User: The target is a GIY-YIG domain-containing protein from Oomycota, possibly just one domain of it, and the design is a 67-residue minibinder.

Target: MIGSIYKIVCSQSEICYIGSTFNLLKHRMIGHRSQFKRWDEGKTTSEFAIYPYFRKYGPYEFKIMLIKQYDVADRHQLHAYETLWINKFKKTCVNKVPPFAPLKQRMQKETVKRYWKANREEINEKNKQYNELHRDRLVEKVICECGGHYQYRGRSYHFKSQKHIRWMEAQHER

Starting binder: SEEREAARVAYAKAYFGLVELGFPKKAVRKAVNGVSSQYPLLSDLEKILALLFEQMEKNEAEAAASQ

The two are predicted to dock like this:
Amino acid sequence: MIGSIYKIVCSQSEICYIGSTFNLLKHRMIGHRSQFKRWDEGKTTSEFAIYPYFRKYGPYEFKIMLIKQYDVADRHQLHAYETLWINKFKKTCVNKVPPFAPLKQRMQKETVKRYWKANREEINEKNKQYNELHRDRLVEKVICECGGHYQYRGRSYHFKSQKHIRWMEAQHER
Amino acid sequence: SEEREAARVAYAKAYFGLVELGFPKKAVRKAVNGVSSQYPLLSDLEKILALLFEQMEKNEAEAAASQ
């Protein structure tokens, strides 16, 4: 599969955003602008690191440019190249993804795991209290544009589902 | 084997990716040789690149210390 690494640049700032896609760059940029509009209007919580800058400077001040194309086996390989280019532009890129998974990040992950294990009862009690206070909202059935159904409390899981992801990718290809 | 071929391809992709970014060919080759000796069947490009960055930093520090 041929994947593209791209850079979104701003006419009013030296910032940039590094991304990747299997689609045409113009379709990817249309998708970013459409998703930015939904995010800016509060219709979705999905955001990319560039969206606050789209709001600050105006989305029309930004252009998408090709960096390089790669023949990759899957999205995981394409993501490896994306991270490589994020490292090259780390001084000016606004991406929030860490460059590569160093030992320090792995140790931090273990520390967080120990915290959750040690505080499980307190966390469960807080979750129980939240669920009781917001029960009607959390159990509300929501029909997604992808054709799936979920309870409001399960929205994060649904947005990570293969069905929803494939639907999102299809929208961005347009 | 398929595992060895997949690893060879992934290390080659990592080598050329780093050279295209402007890293010196000799430094990248030395790092690839070091990492591939330790992980000859690793084919995850992301993990290979992370290990190569660590190895190049280590190699650069060793070169500076021997001046």

Where is the site?

Reply: It is mostly helical, running along the target from H76 to K88 and on to F100 and the residues beyond, with strand residue K68 nearby. The binder faces it mainly with its first and third helices. Every structure and outcome here is a computational prediction, with no assay behind it.

User: Each candidate is compared with the parent sequence, the best design so far. What happens with E3K and E46L together?

Reply: The modelled interaction gets weaker, and the parent stays. Binder E3, in the first helix, has no lasting target contact. E46, in the third, lies against the target's H76, A80 and F100 and hydrogen-bonds to H79. Leucine cannot make that bond, and lysine reverses a charge, but the candidate has no reliable placement and neither mutation can be singled out.

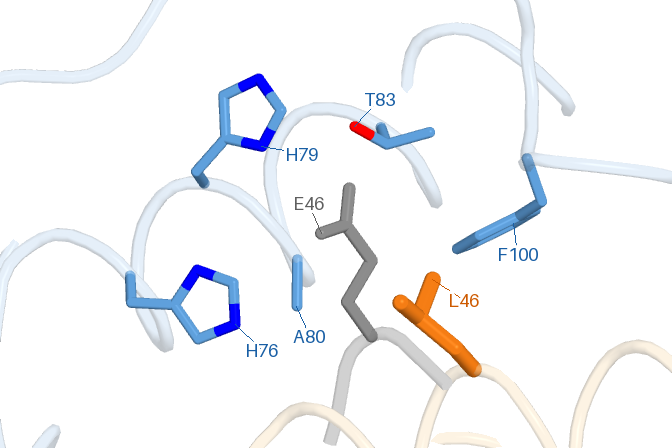
E46L laid onto the parent's pose near target H76, H79, A80 and F100, with the old side chain gray, the new one orange and target residues blue. Throughout, dashed lines are the polar contacts of just the one model drawn; the description keeps to bonds found in a majority of the models.

User: What about G17A, in the first helix?

Reply: It makes the modelled interaction much stronger. Glycine only grazes the target's L84, whereas alanine rests against Y81. The binder shifts, and its L45 gains contact with target Q77. The added methyl group probably fills a small space beside the aromatic ring, and alanine also favors a helix more than glycine does. This candidate becomes the parent sequence.

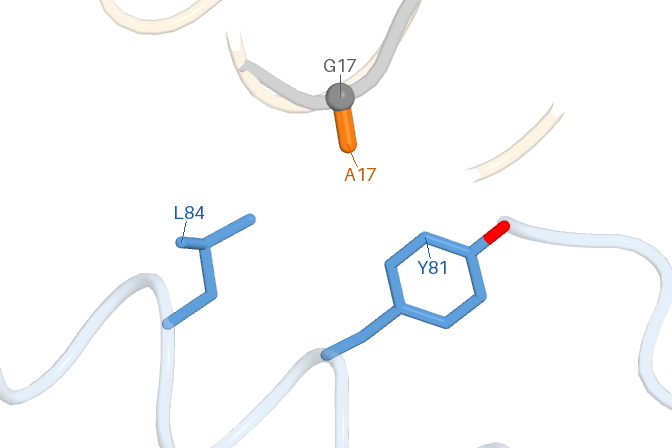
G17A beside target Y81 and L84, with the old binder laid onto the new pose.

User: How does Q38L with A50I fare?

Reply: The modelled interaction becomes much weaker, so both are dropped. Binder loop position 38 makes no regular contact with either side chain. At 50, in the third helix, isoleucine meets the target's F100 as alanine does, but the pose moves and binder L21 loses its backbone hydrogen bond to target K88. The branched side chain may push the binder out of position, though Q38L could contribute.

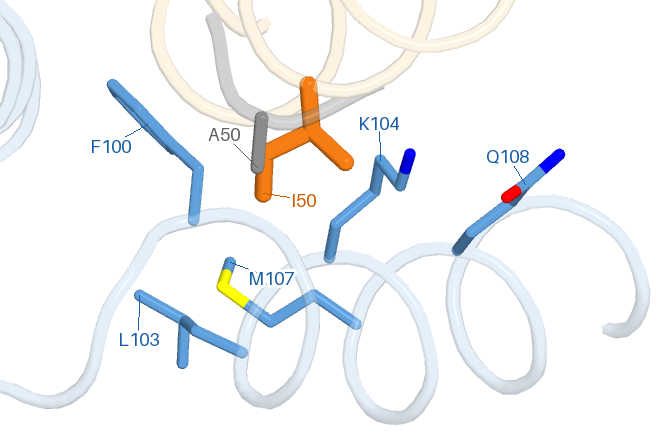
A50I near target F100, L103 and M107.

User: And K13Q with K47E?

Reply: This pair greatly weakens the modelled interaction and is not kept. From the first helix, binder K13 hydrogen-bonds to the target's Q77 and the backbone of D71, while K47, in the third, just brushes M107. The candidate has no dependable pose. Glutamine may be too short to keep both bonds, but the pair also removes two positive charges and adds a negative one, so the cause stays open.

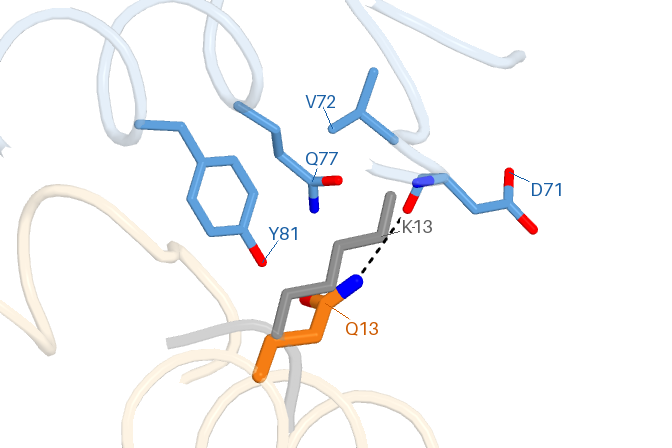
K13Q near target D71, Q77 and Y81.

User: What does L49A do in the third helix?

Reply: The modelled interaction is far weaker, and the parent keeps its leucine. That side chain sits against the target's A80 and F100, and with alanine the binder cannot be placed with certainty. Since this is the only mutation, the likely reason is the loss of nonpolar bulk that fills the space between the two proteins.

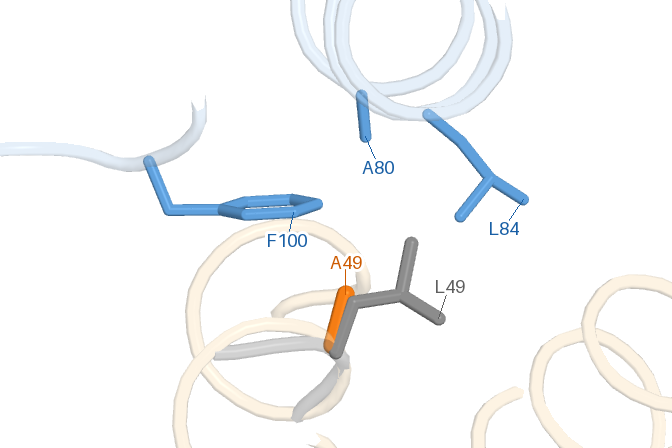
L49A laid onto the parent's pose near target A80, L84 and F100.

User: What comes of S37G plus F53M?

Reply: A much weaker modelled interaction, so the parent stands. Binder S37, in the second helix, has no persistent contact, while F53, in the third, covers the target's L84 and F100. No clear pose emerges for the candidate. Methionine trades a broad, rigid ring for a flexible chain, and glycine can loosen a helix, so either could be responsible.

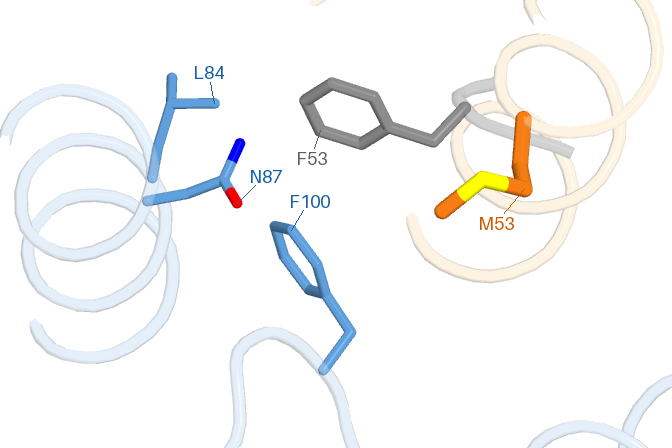
F53M laid onto the parent's pose near target L84, N87 and F100.

User: How about L45H, early in the third helix?

Reply: With histidine there, the modelled interaction weakens sharply, and the mutation is discarded. Binder L45 nestles against the target's Q77, A80 and Y81, whereas the candidate finds no trustworthy position. A flat, polar ring probably fits this largely nonpolar spot poorly, and burying its nitrogens without partners would be costly.

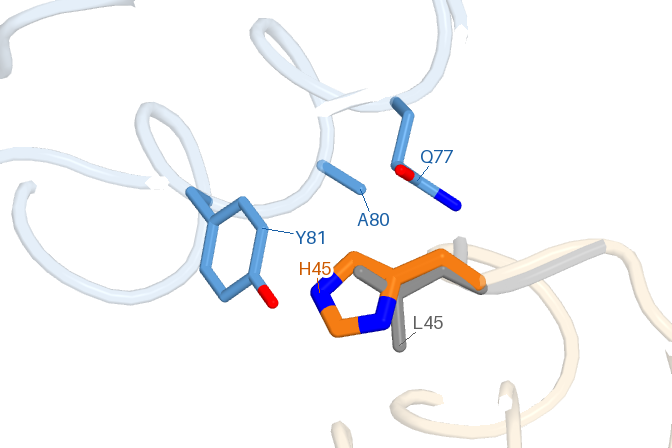
L45H laid onto the parent's pose near target Q77, A80 and Y81.

User: What is the effect of Y39T, in a loop?

Reply: The modelled interaction stays about the same, and the parent is retained. Neither tyrosine nor threonine at this binder position touches the target consistently. The pose moves, but with no contact at stake, the position appears to tolerate a smaller side chain.

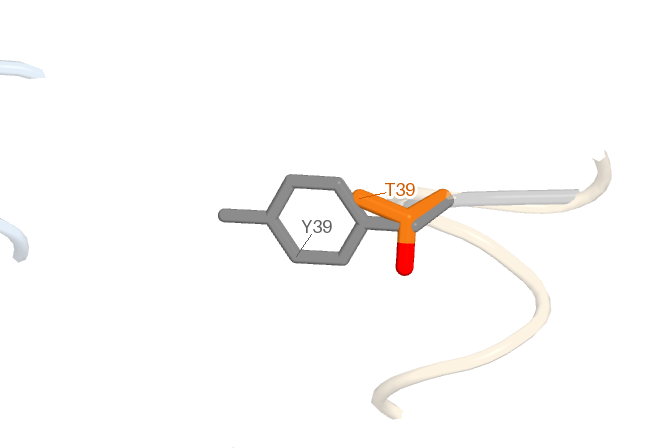
Y39T with the old binder laid onto the new pose and no target residue close enough to draw.

User: And L21M combined with Q38A?

Reply: Together they leave the modelled interaction much weaker, and neither is carried forward. Binder L21, late in the first helix, contacts the target's L84, W85 and K88, and its backbone hydrogen-bonds to K88. Q38 has no stable contact. The candidate's placement is uncertain. The longer methionine may fit badly, although both candidates that alter Q38 do poorly, so an indirect effect from that loop is possible.

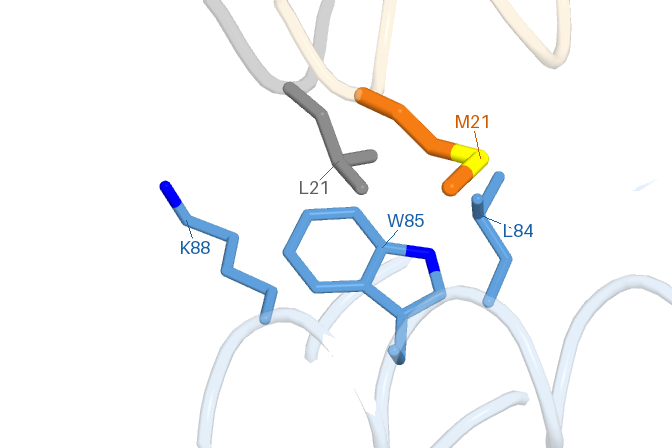
L21M laid onto the parent's pose near target L84, W85 and K88.

User: What about D44E with K47R?

Reply: The modelled interaction weakens greatly, leaving the parent in place. Binder D44, in the loop before the third helix, hydrogen-bonds to the target's H76, and K47 only skims M107. Both mutations preserve charge, yet no convincing pose results. Glutamate's extra carbon could misplace the hydrogen-bonding group, but its effect cannot be separated from the arginine's.

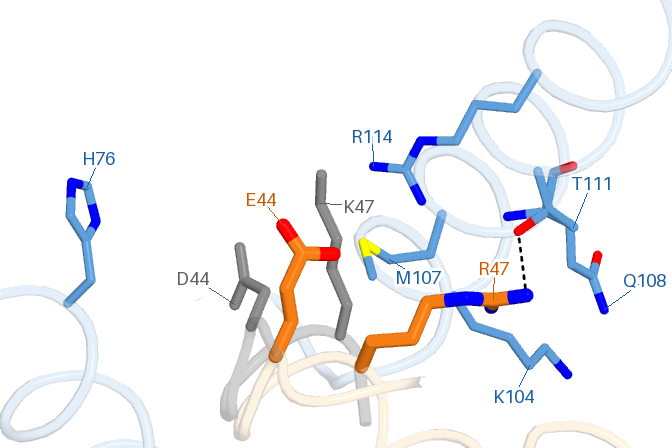
D44E and K47R near target H76, M107, Q108 and T111.

User: And if K47R is paired with L49Q?

Reply: The modelled interaction gets far weaker, and this pair is set aside too. The binder gives up a reliable pose in which K47 lightly meets target M107 and L49 lies on A80 and F100. Glutamine puts a polar amide on that nonpolar patch. This agrees with L49A in suggesting a need for hydrophobic bulk, though arginine may share the blame.

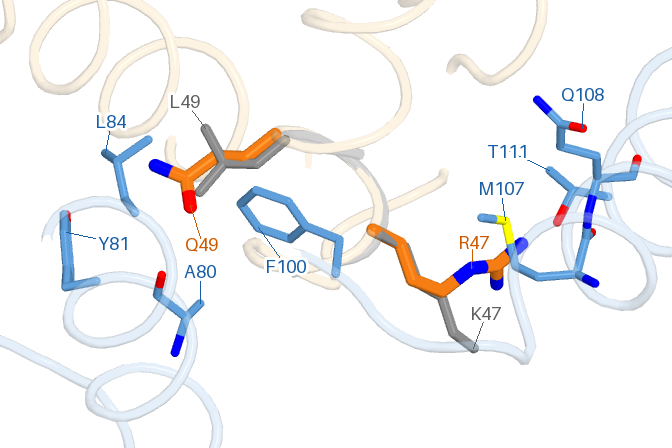
K47R and L49Q laid onto the parent's pose near target A80, F100 and M107.

User: What does D44V do alone?

Reply: It weakens the modelled interaction considerably, so aspartate stays. Valine cannot reproduce the hydrogen bond from binder D44 to target H76, and the candidate has no settled pose. Aspartate often caps the start of a helix as well, so the mutation may cost both a contact and local structure.

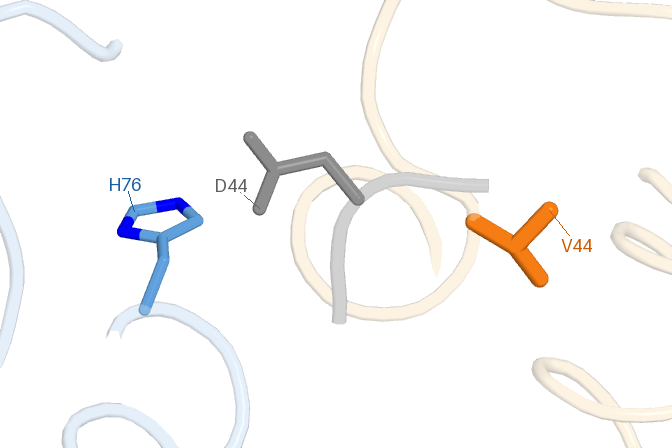
D44V laid onto the parent's pose beside target H76.

User: How do A17R and L45Y work out?

Reply: The modelled interaction comes out much weaker, and the parent is unchanged. Binder A17 and L45 both touch the target's Y81, with L45 also reaching Q77 and A80. The candidate cannot be positioned reliably. Two larger, more polar side chains probably overcrowd this shared patch, though their separate effects are unknown.

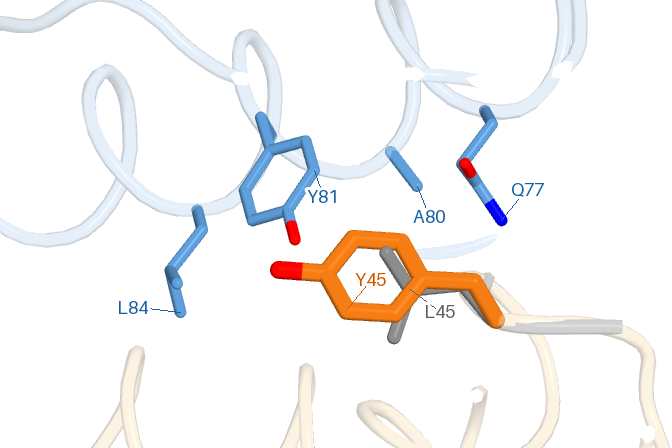
L45Y laid onto the parent's pose near target Q77, A80 and Y81.

User: What happens with L18F, in the first helix?

Reply: Phenylalanine makes the modelled interaction far weaker and is not adopted. Binder L18 has only a glancing contact with target L84, and the candidate lacks a credible pose. So small a contact does not explain the result, though the ring might disturb packing between the binder's own helices.

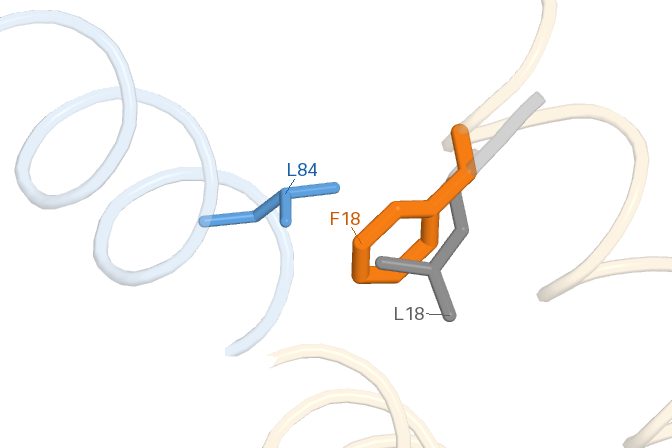
L18F beside target L84.

User: And L21Y?

Reply: The result is a much weaker modelled interaction, so this mutation is dropped. Binder L21 fits against the target's L84, W85 and K88, with a backbone hydrogen bond to K88, while the tyrosine version has no well-defined placement. Together with the methionine candidate, this suggests little room for a side chain longer than leucine.

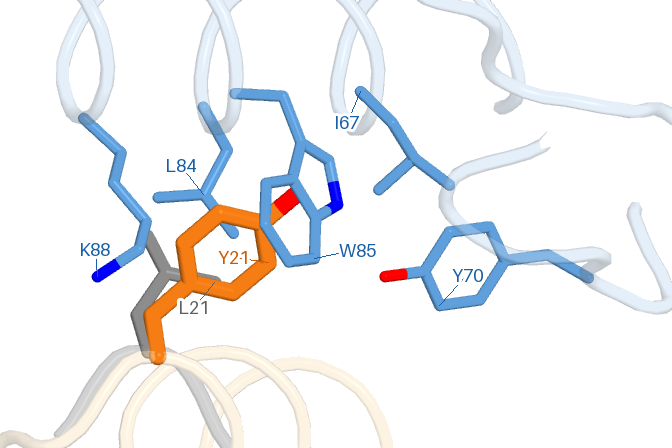
L21Y laid onto the parent's pose near target L84, W85 and K88.

User: What about F23Y with K47Y?

Reply: The modelled interaction gets stronger, and the candidate becomes the parent sequence. Binder position 23, in the loop after the first helix, has no sustained contact before or after. Position 47 goes from brushing target M107 to making no regular contact. The pose shifts, but the contacts do not account for the gain, and neither tyrosine can take the credit alone.

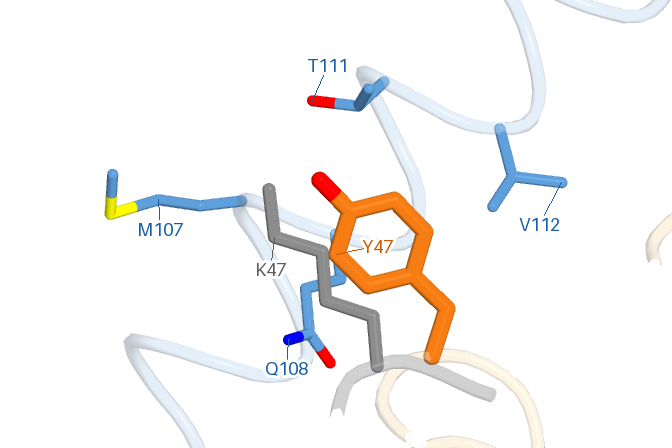
K47Y near target M107, Q108 and T111.

User: How does L21A with E46L fare?

Reply: The pair strengthens the modelled interaction, and both are carried forward. In the parent, binder L21 touches the target's L84, W85 and K88. Alanine keeps the W85 contact and regains the backbone hydrogen bond to K88, which the current parent lacks. L46 keeps glutamate's contacts with target H76 and A80 and adds T83.

As the binder shifts, its L18 settles against target L84, Y23 against K88 and F53 against N87. Binder K13 loses its bonds to D71 and Q77, and E20 stops packing against K68. A smaller residue at 21 may let the helix sit closer, while leucine at 46 may avoid burying a charge. Neither is isolated, and E46L also appears in the weaker first candidate, so its effect may depend on its companions.

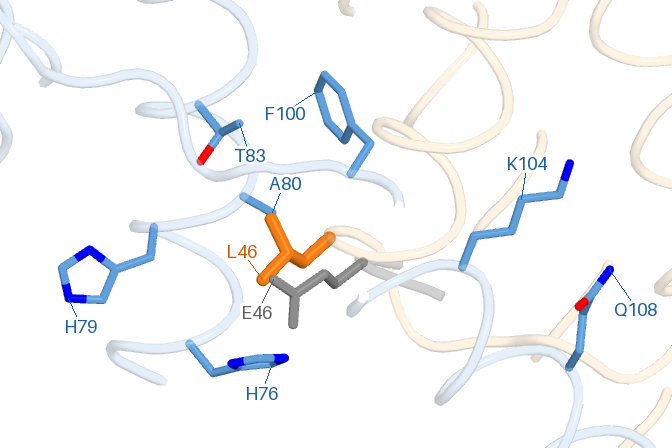
E46L near target H76, A80 and T83.

User: Which design is best overall?

Reply: That last candidate, carrying G17A, L21A, F23Y, E46L and K47Y. Its modelled interaction is far stronger than the starting binder's, and its interface is predicted with confidence. In this final complex, binder Y47 does rest against target L103 and M107.

Final binder: SEEREAARVAYAKAYFALVEAGYPKKAVRKAVNGVSSQYPLLSDLLYILALLFEQMEKNEAEAAASQ

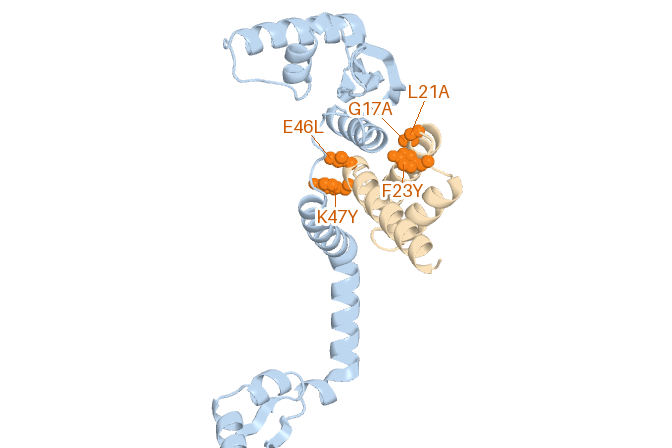
The whole final complex, with the target pale blue, the binder pale orange and side chains that differ from the start as orange spheres.

User: So what does this target want from a binder?

Reply: The predictions favor close nonpolar packing along the target's A80, Y81, L84 and W85. Binder L45 and L49 carry the center, supported by L18, F53 and, in the final context, L46. Small side chains are favored at 17 against Y81, the clearest single gain, and apparently at 21 against W85 and 50 against F100. Binder Y47, L51 and L41 extend the contact to the target's L103, M107 and Y115.

Around that core, the predictions favor binder D44 hydrogen-bonding to target H76, while E20 and E57 form salt bridges with target K68 and K90. The bonds from binder K13 appear dispensable in the final pose.

They argue against aromatic rings at binder positions 18 and 21, histidine at 45, alanine at 49 and valine at 44. Less certainly, because the evidence comes from paired mutations, they also discourage bulk at 17 and 50, a polar side chain at 49 and giving up the ring at 53.